Mutations in a nanobody against dihydroorotate dehydrogenase

The target is dihydroorotate dehydrogenase from Hyphomicrobiales: MTTPDLIYKIATEAAYAPARHASAFAGMPIDAADGYIHFSTATQLAETLRLHFAGQSGLVILGVRTAGLGENLVWEASRGGALFPHLYGGPLPASAIAFEAKVDVAADGSCTLPEAVR

The starting nanobody, numbered sequentially along its chain, is: QVQLQESGGGLVQAGGSLRLSCAASGRTFSTYRIGWFRQAPGKEREFVATISAHRGNTYYTDSVKGRFTISRDNAKNTVYLQMNSLKPDDTAVYYCAASDGLGLDPASPSTYFYWGQGTQVTVSS

Computed backbone of the complex, before any changes:
Amino acid sequence: MTTPDLIYKIATEAAYAPARHASAFAGMPIDAADGYIHFSTATQLAETLRLHFAGQSGLVILGVRTAGLGENLVWEASRGGALFPHLYGGPLPASAIAFEAKVDVAADGSCTLPEAVR
Amino acid sequence: QVQLQESGGGLVQAGGSLRLSCAASGRTFSTYRIGWFRQAPGKEREFVATISAHRGNTYYTDSVKGRFTISRDNAKNTVYLQMNSLKPDDTAVYYCAASDGLGLDPASPSTYFYWGQGTQVTVSS
């Protein structure tokens, strides 16, 4: 499997806002509960948003560079048996975040993905 | 797709114990987070306990900590909720639910996509 250049984290604006001025982002409550930060690939992201975030606003998508995350980035089977990227070993370094973009998800689960998601 | 079926509910006296089972169909059961929720008549569905995929990390609502234990047996595609020291306030329909772990909060019903039909637990005083 070829590691993609970018992976994506969905967060709330409120939870991410402090991290804009910090060296790292600790993730969302589900990440703390599981002991690793959950991500999606570009091809997984739309379904993740539809399944989990229908009707929600105040969300941000973080585009994250896989280069430099090292051996702590592990690909494990999740939804449908597909491999999803999981970051073990601590918070997401701010230096790995390539961009952030706001997203709102319609009640039917549809949304327009940021142009930078590829 | 995952289909979930709860069993093990029933009538029990306060102080007693029950073990609920959540049996799942599907070959990728081990990759799902499984949670238990409950709903008493006239109340909102509330979180009880959850167990993560992979590491099996557990998390409980405060009112059941020390009394309830969630566990999983991936070879049997089954998650258990051992309920000890039961109280009348534990009376509810108990639902198991499954998620891929990509939501925001393991205690939120919106994190879970697949739901069982529920099993009744009644605790008499």

Every structure and binding outcome here comes from prediction, and none from measurement.

1. The T31Y variant is predicted to keep the affinity of the starting design. In CDR1, threonine packs against target A77 and S78 and hydrogen-bonds to the S78 backbone. Tyrosine gives up that bond but reaches G81, apparently an even trade. The starting design remains the reference.

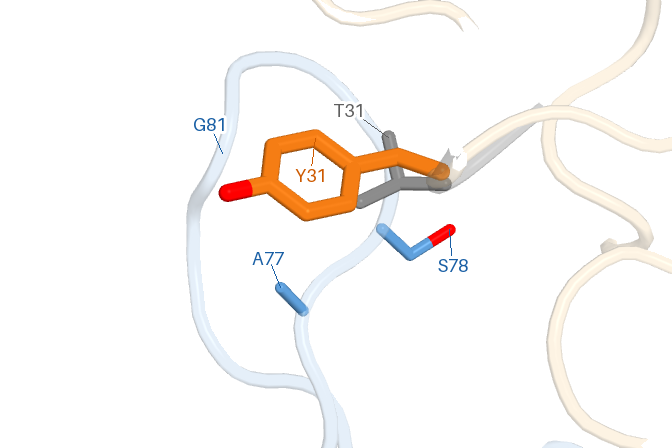
T31Y beside target A77, S78 and G81, with the old side chain gray, the new one orange and target residues blue. The close-ups each come from a single predicted structure, whose polar contacts are dashed; the description keeps to bonds found in a majority of the models.

2. Under T31Y and L104F, predicted affinity goes up. In CDR3, F104 retains leucine's contacts with target M28 and F53 and its backbone bond to I30, while extending to I10, A11, T12 and L59. Binder Y32 also meets target R79. Since T31Y alone is neutral, fuller occupation of this largely hydrophobic patch probably explains the gain. Both mutations enter the reference.

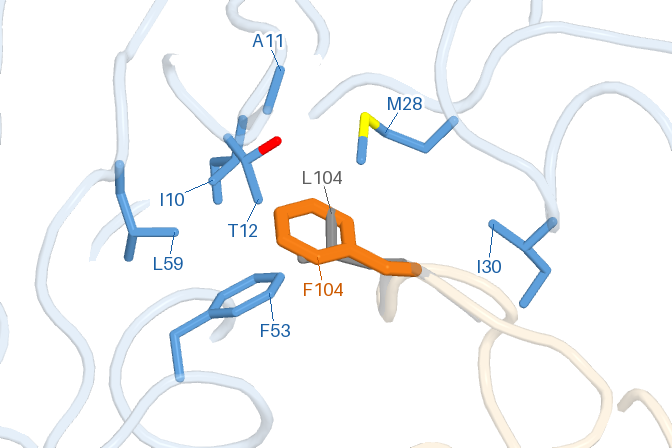
L104F among target I10, A11, T12, M28, I30, F53 and L59.

3. With S99L and F104H, the binder likely ranks below the reference in modelled affinity. CDR3 position 99 only grazes target H52 either way. The more polar H104 exchanges the hydrophobic patch and the I30 backbone bond for a hydrogen bond to target Q56, a plausible cause, although neither mutation is isolated.

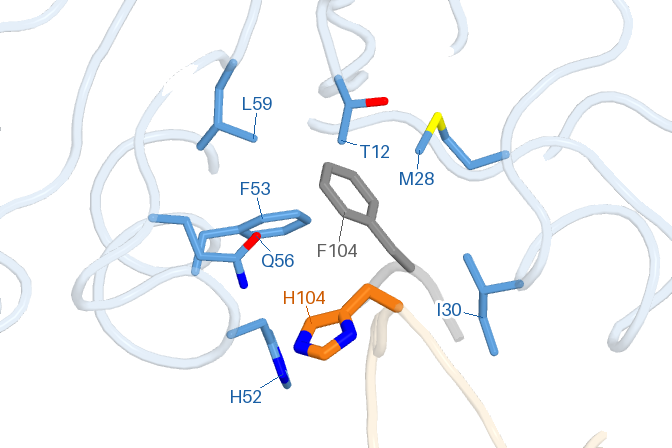
F104H near target T12, M28, I30, H52, F53, Q56 and L59.

4. The Y31E and S99Q variant is expected to lose much of its affinity. E31 still lies against target A77 and S78 and bonds to the G81 backbone, while Q99 makes no lasting contact. Binder P106 slips off target P29 and A33. These modest changes do not readily explain so large a loss.

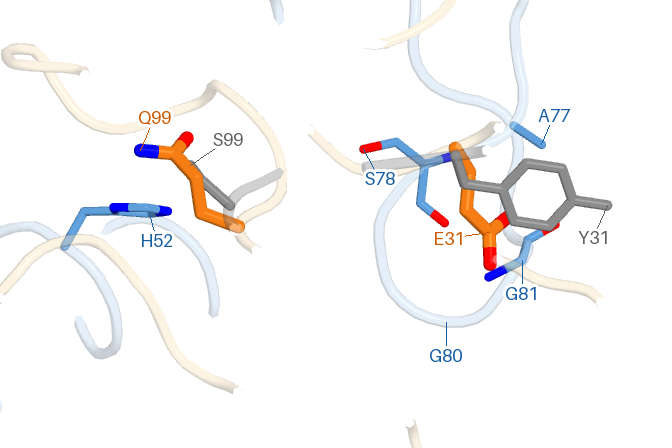
Y31E and S99Q with target H52, A77, S78, G80 and G81.

5. Under G101D, computed affinity goes down. This CDR3 residue keeps its backbone bond to target H38 and now packs against it, but its carboxylate sits close to target D34. Repulsion between the two acids, perhaps with the loss of glycine's flexibility, may be responsible.

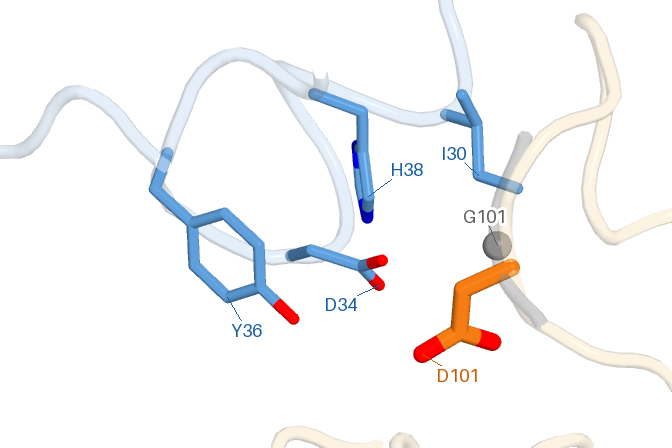
G101D beside target I30, D34, Y36 and H38.

6. With Y32K, the binder is predicted to rank alongside the reference. The CDR1 tyrosine rests on target R79 and bonds to the G80 backbone, whereas lysine finds no stable partner. Those contacts seem dispensable, or are offset by new ones such as binder R33 against target I30. The mutation is not retained.

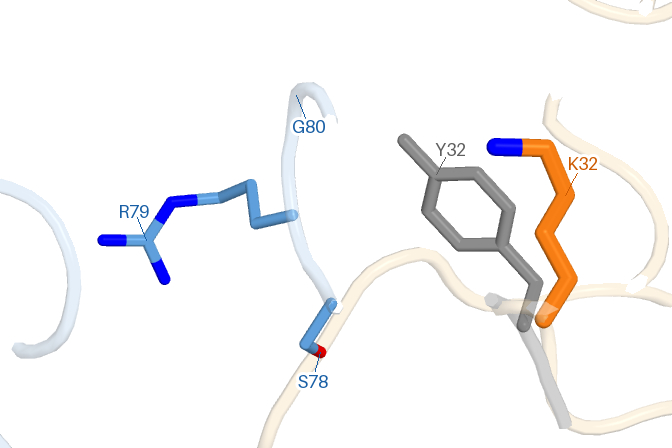
Y32K near target S78, R79 and G80.

7. The L102S variant is predicted to lose affinity. The CDR3 leucine packs against target H38, T48 and F84, while the small, polar serine touches only H52. Binder Y32 also loses its contacts. The simplest inference is that serine leaves a well-fitted space empty.

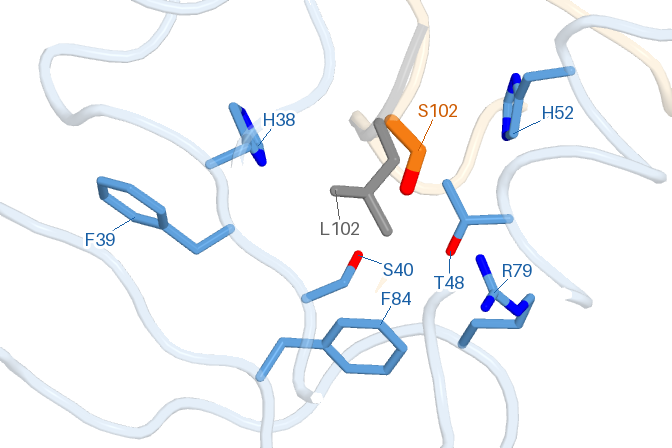
L102S among target H38, F39, S40, T48, H52, R79 and F84.

8. Under F104N and P106K, modelled affinity falls steeply. N104 keeps only target F53 and loses the I30 backbone bond. Further along CDR3, proline covers target P29, I30 and A33, but lysine reaches only A33. Both mutations put polar groups against nonpolar surface, and their shares of the loss cannot be separated.

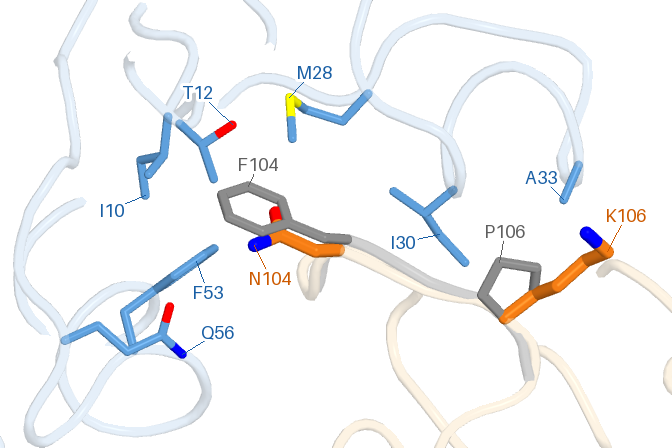
F104N and P106K with target I10, T12, M28, I30, A33, F53 and Q56.

9. With D100S, the binder likely falls below the reference in computed affinity. Serine preserves this CDR3 position's hydrogen bonds to target H52 and S78, but loses the packing on H52 and the salt bridge to R79. The charge pair therefore appears to contribute something that hydrogen bonding alone does not.

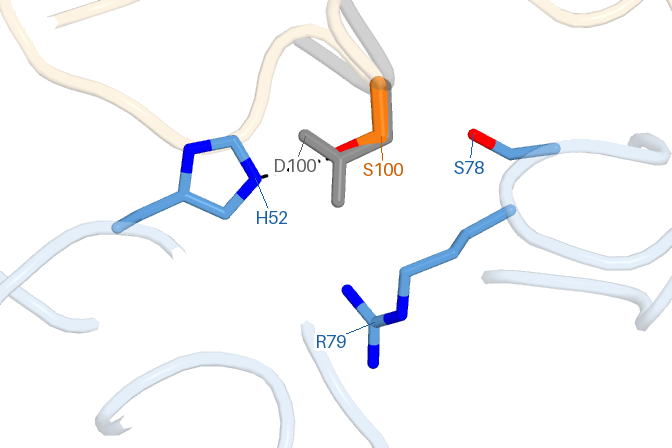
D100S beside target H52, S78 and R79.

10. The Y31T and S110N variant is expected to keep the affinity of the reference. T31 recovers its bond to the target S78 backbone and gives up G81, consistent with the even trade in round 1. CDR3 position 110 merely brushes target H52 before and after. The reference is unchanged.

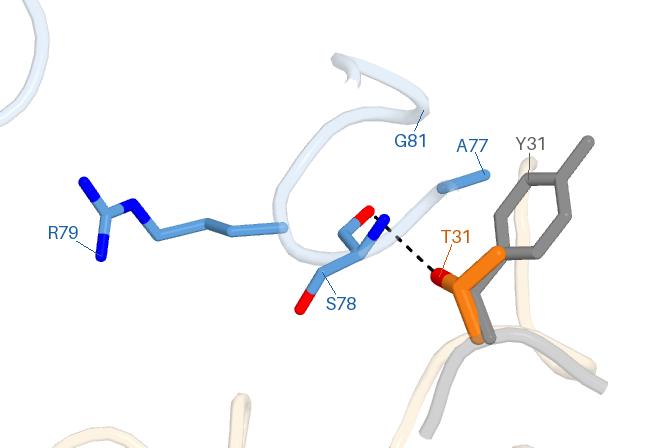
Y31T beside target A77, S78, R79 and G81.

11. Under F104Y and F113D, predicted affinity holds steady. Y104 keeps target M28, F53 and the I30 backbone bond, but contacts Q56 in place of I10, A11, T12 and L59. In CDR3, D113 largely gives up phenylalanine's packing on target L51 and H52. New contacts, including a backbone bond from binder D100 to target R79, may compensate. Neither mutation is kept.

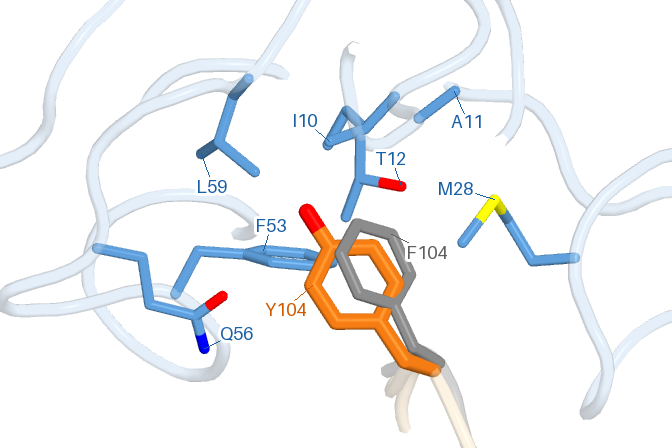
F104Y among target I10, A11, T12, M28, F53, Q56 and L59.

12. With R33Y and D100I, the binder is predicted to rank far below the reference. In the reference, R33 of CDR1 forms a salt bridge with target D34, and D100 forms another with target R79. Removing both may destabilize the complex, but the variant cannot be placed reliably on the target, so its contacts are unknown.

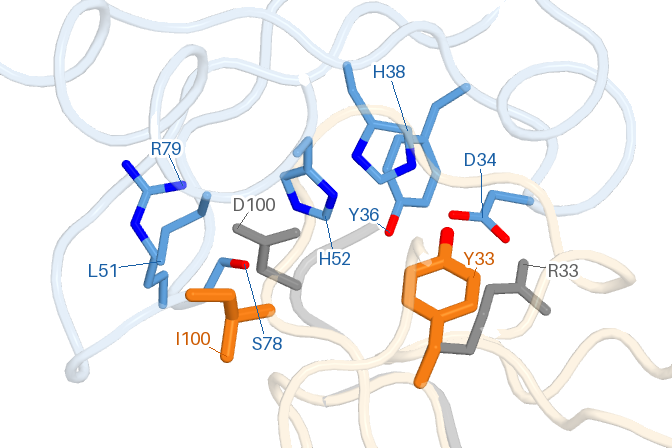
D100I and R33Y laid onto the earlier design's pose, with target D34, Y36, H38, L51, H52, S78 and R79.

13. The S52R and L102Y variant is predicted to lose affinity. In CDR2, R52 stays against target D34 and adds a hydrogen bond to Y36. Y102 leaves target F84 but gains I30, H52 and F53 and several hydrogen bonds, including one to K9. Binder Y32 loses its contacts. The larger side chains may disturb the fit, though the contacts alone do not explain the decline.

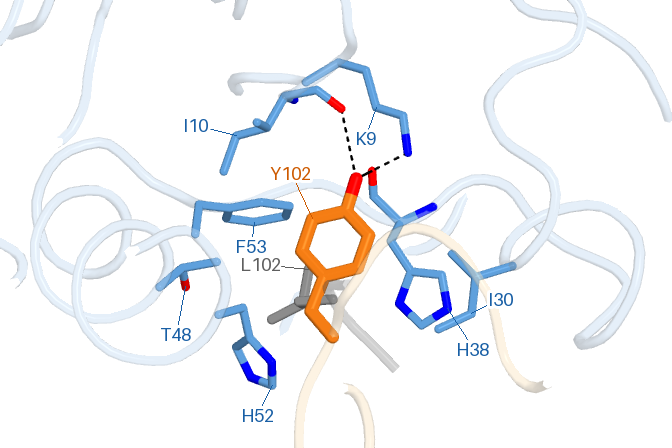
L102Y among target K9, I10, I30, H38, T48, H52 and F53.

14. Under F104I and P106M, computed affinity stays about level. I104 retains target T12, M28, F53 and the I30 backbone bond, and M106 retains I30 and A33. Unlike the pair in round 8, these side chains are nonpolar, which may be why they are tolerated. The reference stands.

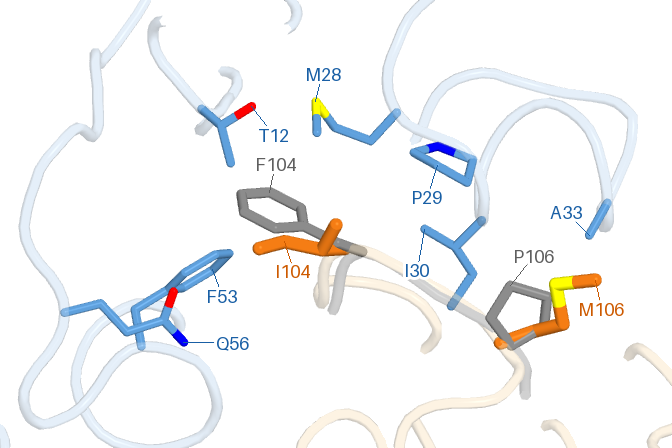
F104I and P106M with target T12, M28, P29, I30, A33, F53 and Q56.

15. With R27Y and H54R, the binder likely ranks above the reference in modelled affinity. CDR1 position 27 goes from grazing target G80 to having no persistent contact. In CDR2, R54 keeps histidine's packing on target E76 and its bond to the A77 backbone, and adds a salt bridge to E76. Binder L102 also gains target F39. The charge pair is an attractive explanation, but H54R is not tested alone. Both mutations are carried forward.

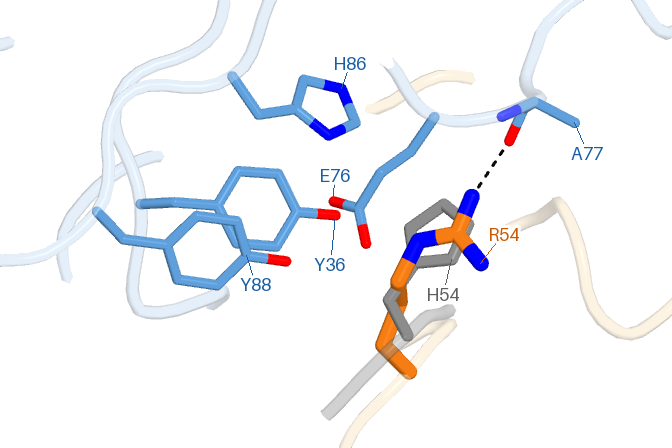
H54R near target Y36, E76, A77, H86 and Y88.

16. The F113L variant is expected to gain affinity. Leucine touches the same target residues as phenylalanine, L51, H52 and R79, and binder R55 regains a contact with target Y88. The smaller side chain may sit more comfortably, although the contacts give little explanation. This variant becomes the reference.

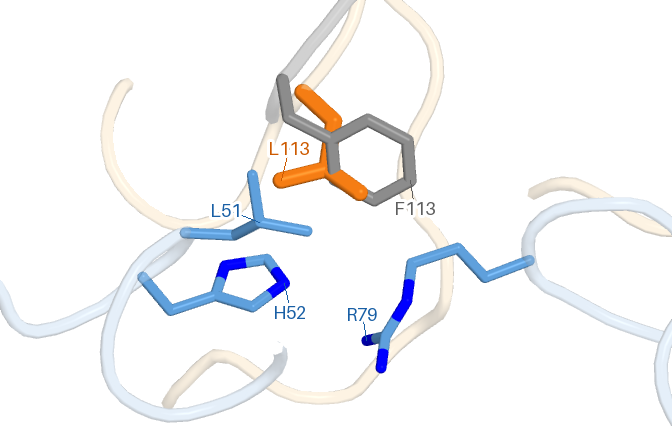
F113L against target L51, H52 and R79.

17. Under S52M and G103I, predicted affinity drops sharply. M52 adds target A33 to its contact with D34. In CDR3, glycine lies lightly against target I30, H52 and F53, whereas isoleucine packs on H52. Binder Y32, R33 and P106 each lose a contact, suggesting that added bulk at one or both sites shifts the loops.

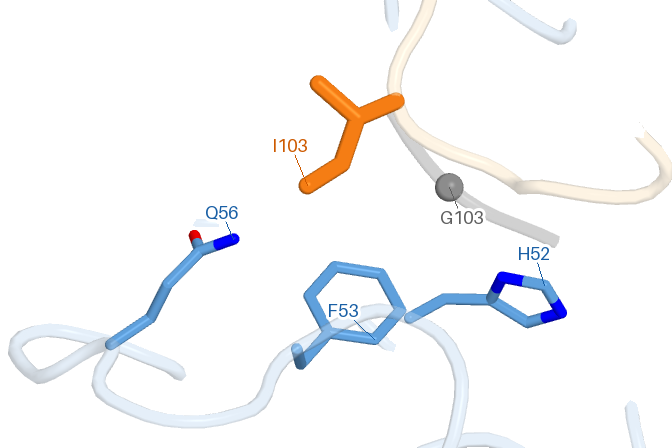
G103I near target H52, F53 and Q56.

18. With R33Y, the binder is predicted to rank below the reference. Arginine packs on target I30, bonds to the A33 backbone and forms the salt bridge with D34. Tyrosine instead hydrogen-bonds to D34, Y36 and H38. As at binder position 100, neutral hydrogen bonds seem unable to replace a charge pair.

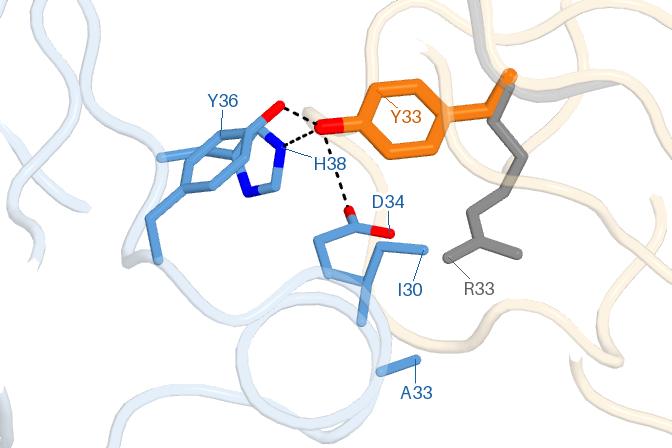
R33Y among target I30, A33, D34, Y36 and H38.

The best design overall comes from round 16 and carries R27Y, T31Y, H54R, L104F and F113L. Its modelled interface is confident, and its predicted affinity is far above that of the start. Its sequence is: QVQLQESGGGLVQAGGSLRLSCAASGYTFSYYRIGWFRQAPGKEREFVATISARRGNTYYTDSVKGRFTISRDNAKNTVYLQMNSLKPDDTAVYYCAASDGLGFDPASPSTYLYWGQGTQVTVSS

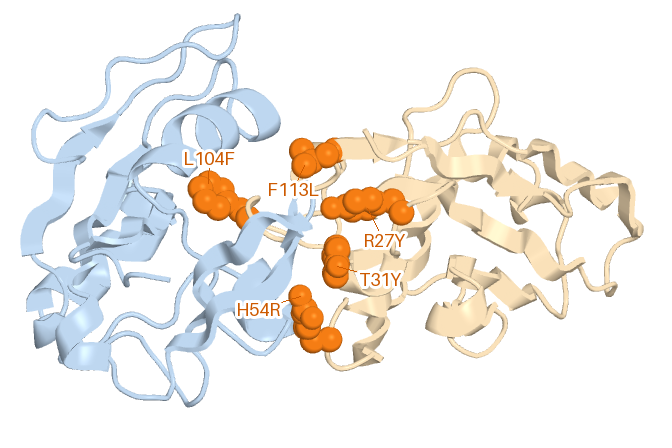
The final complex, with the target pale blue, the binder pale orange and side chains that differ from the start as orange spheres.

For this target, the predictions favor a hydrophobic CDR3 flanked by complementary charges. Binder position 104 suits phenylalanine, which covers the patch around target M28 and F53 while its backbone bonds to I30. Isoleucine and tyrosine are tolerated there in paired mutations. Leucine is preferred at 102, against target H38, T48 and F84, and at 113, against L51, H52 and R79, while 106 suits a nonpolar residue. Binder R33 and D100 are best kept opposite target D34 and R79. Arginine at 54, beside target E76, is favored more tentatively, because it arrives with R27Y and its salt bridge is absent from the final model.

The predictions disfavor an acid at binder 101, serine at 102 and the loss of either original salt bridge. On the weaker evidence of paired mutations, they also argue against histidine or asparagine at 104, lysine at 106, glutamate at 31, tyrosine at 102 and added bulk at 52, 99 or 103.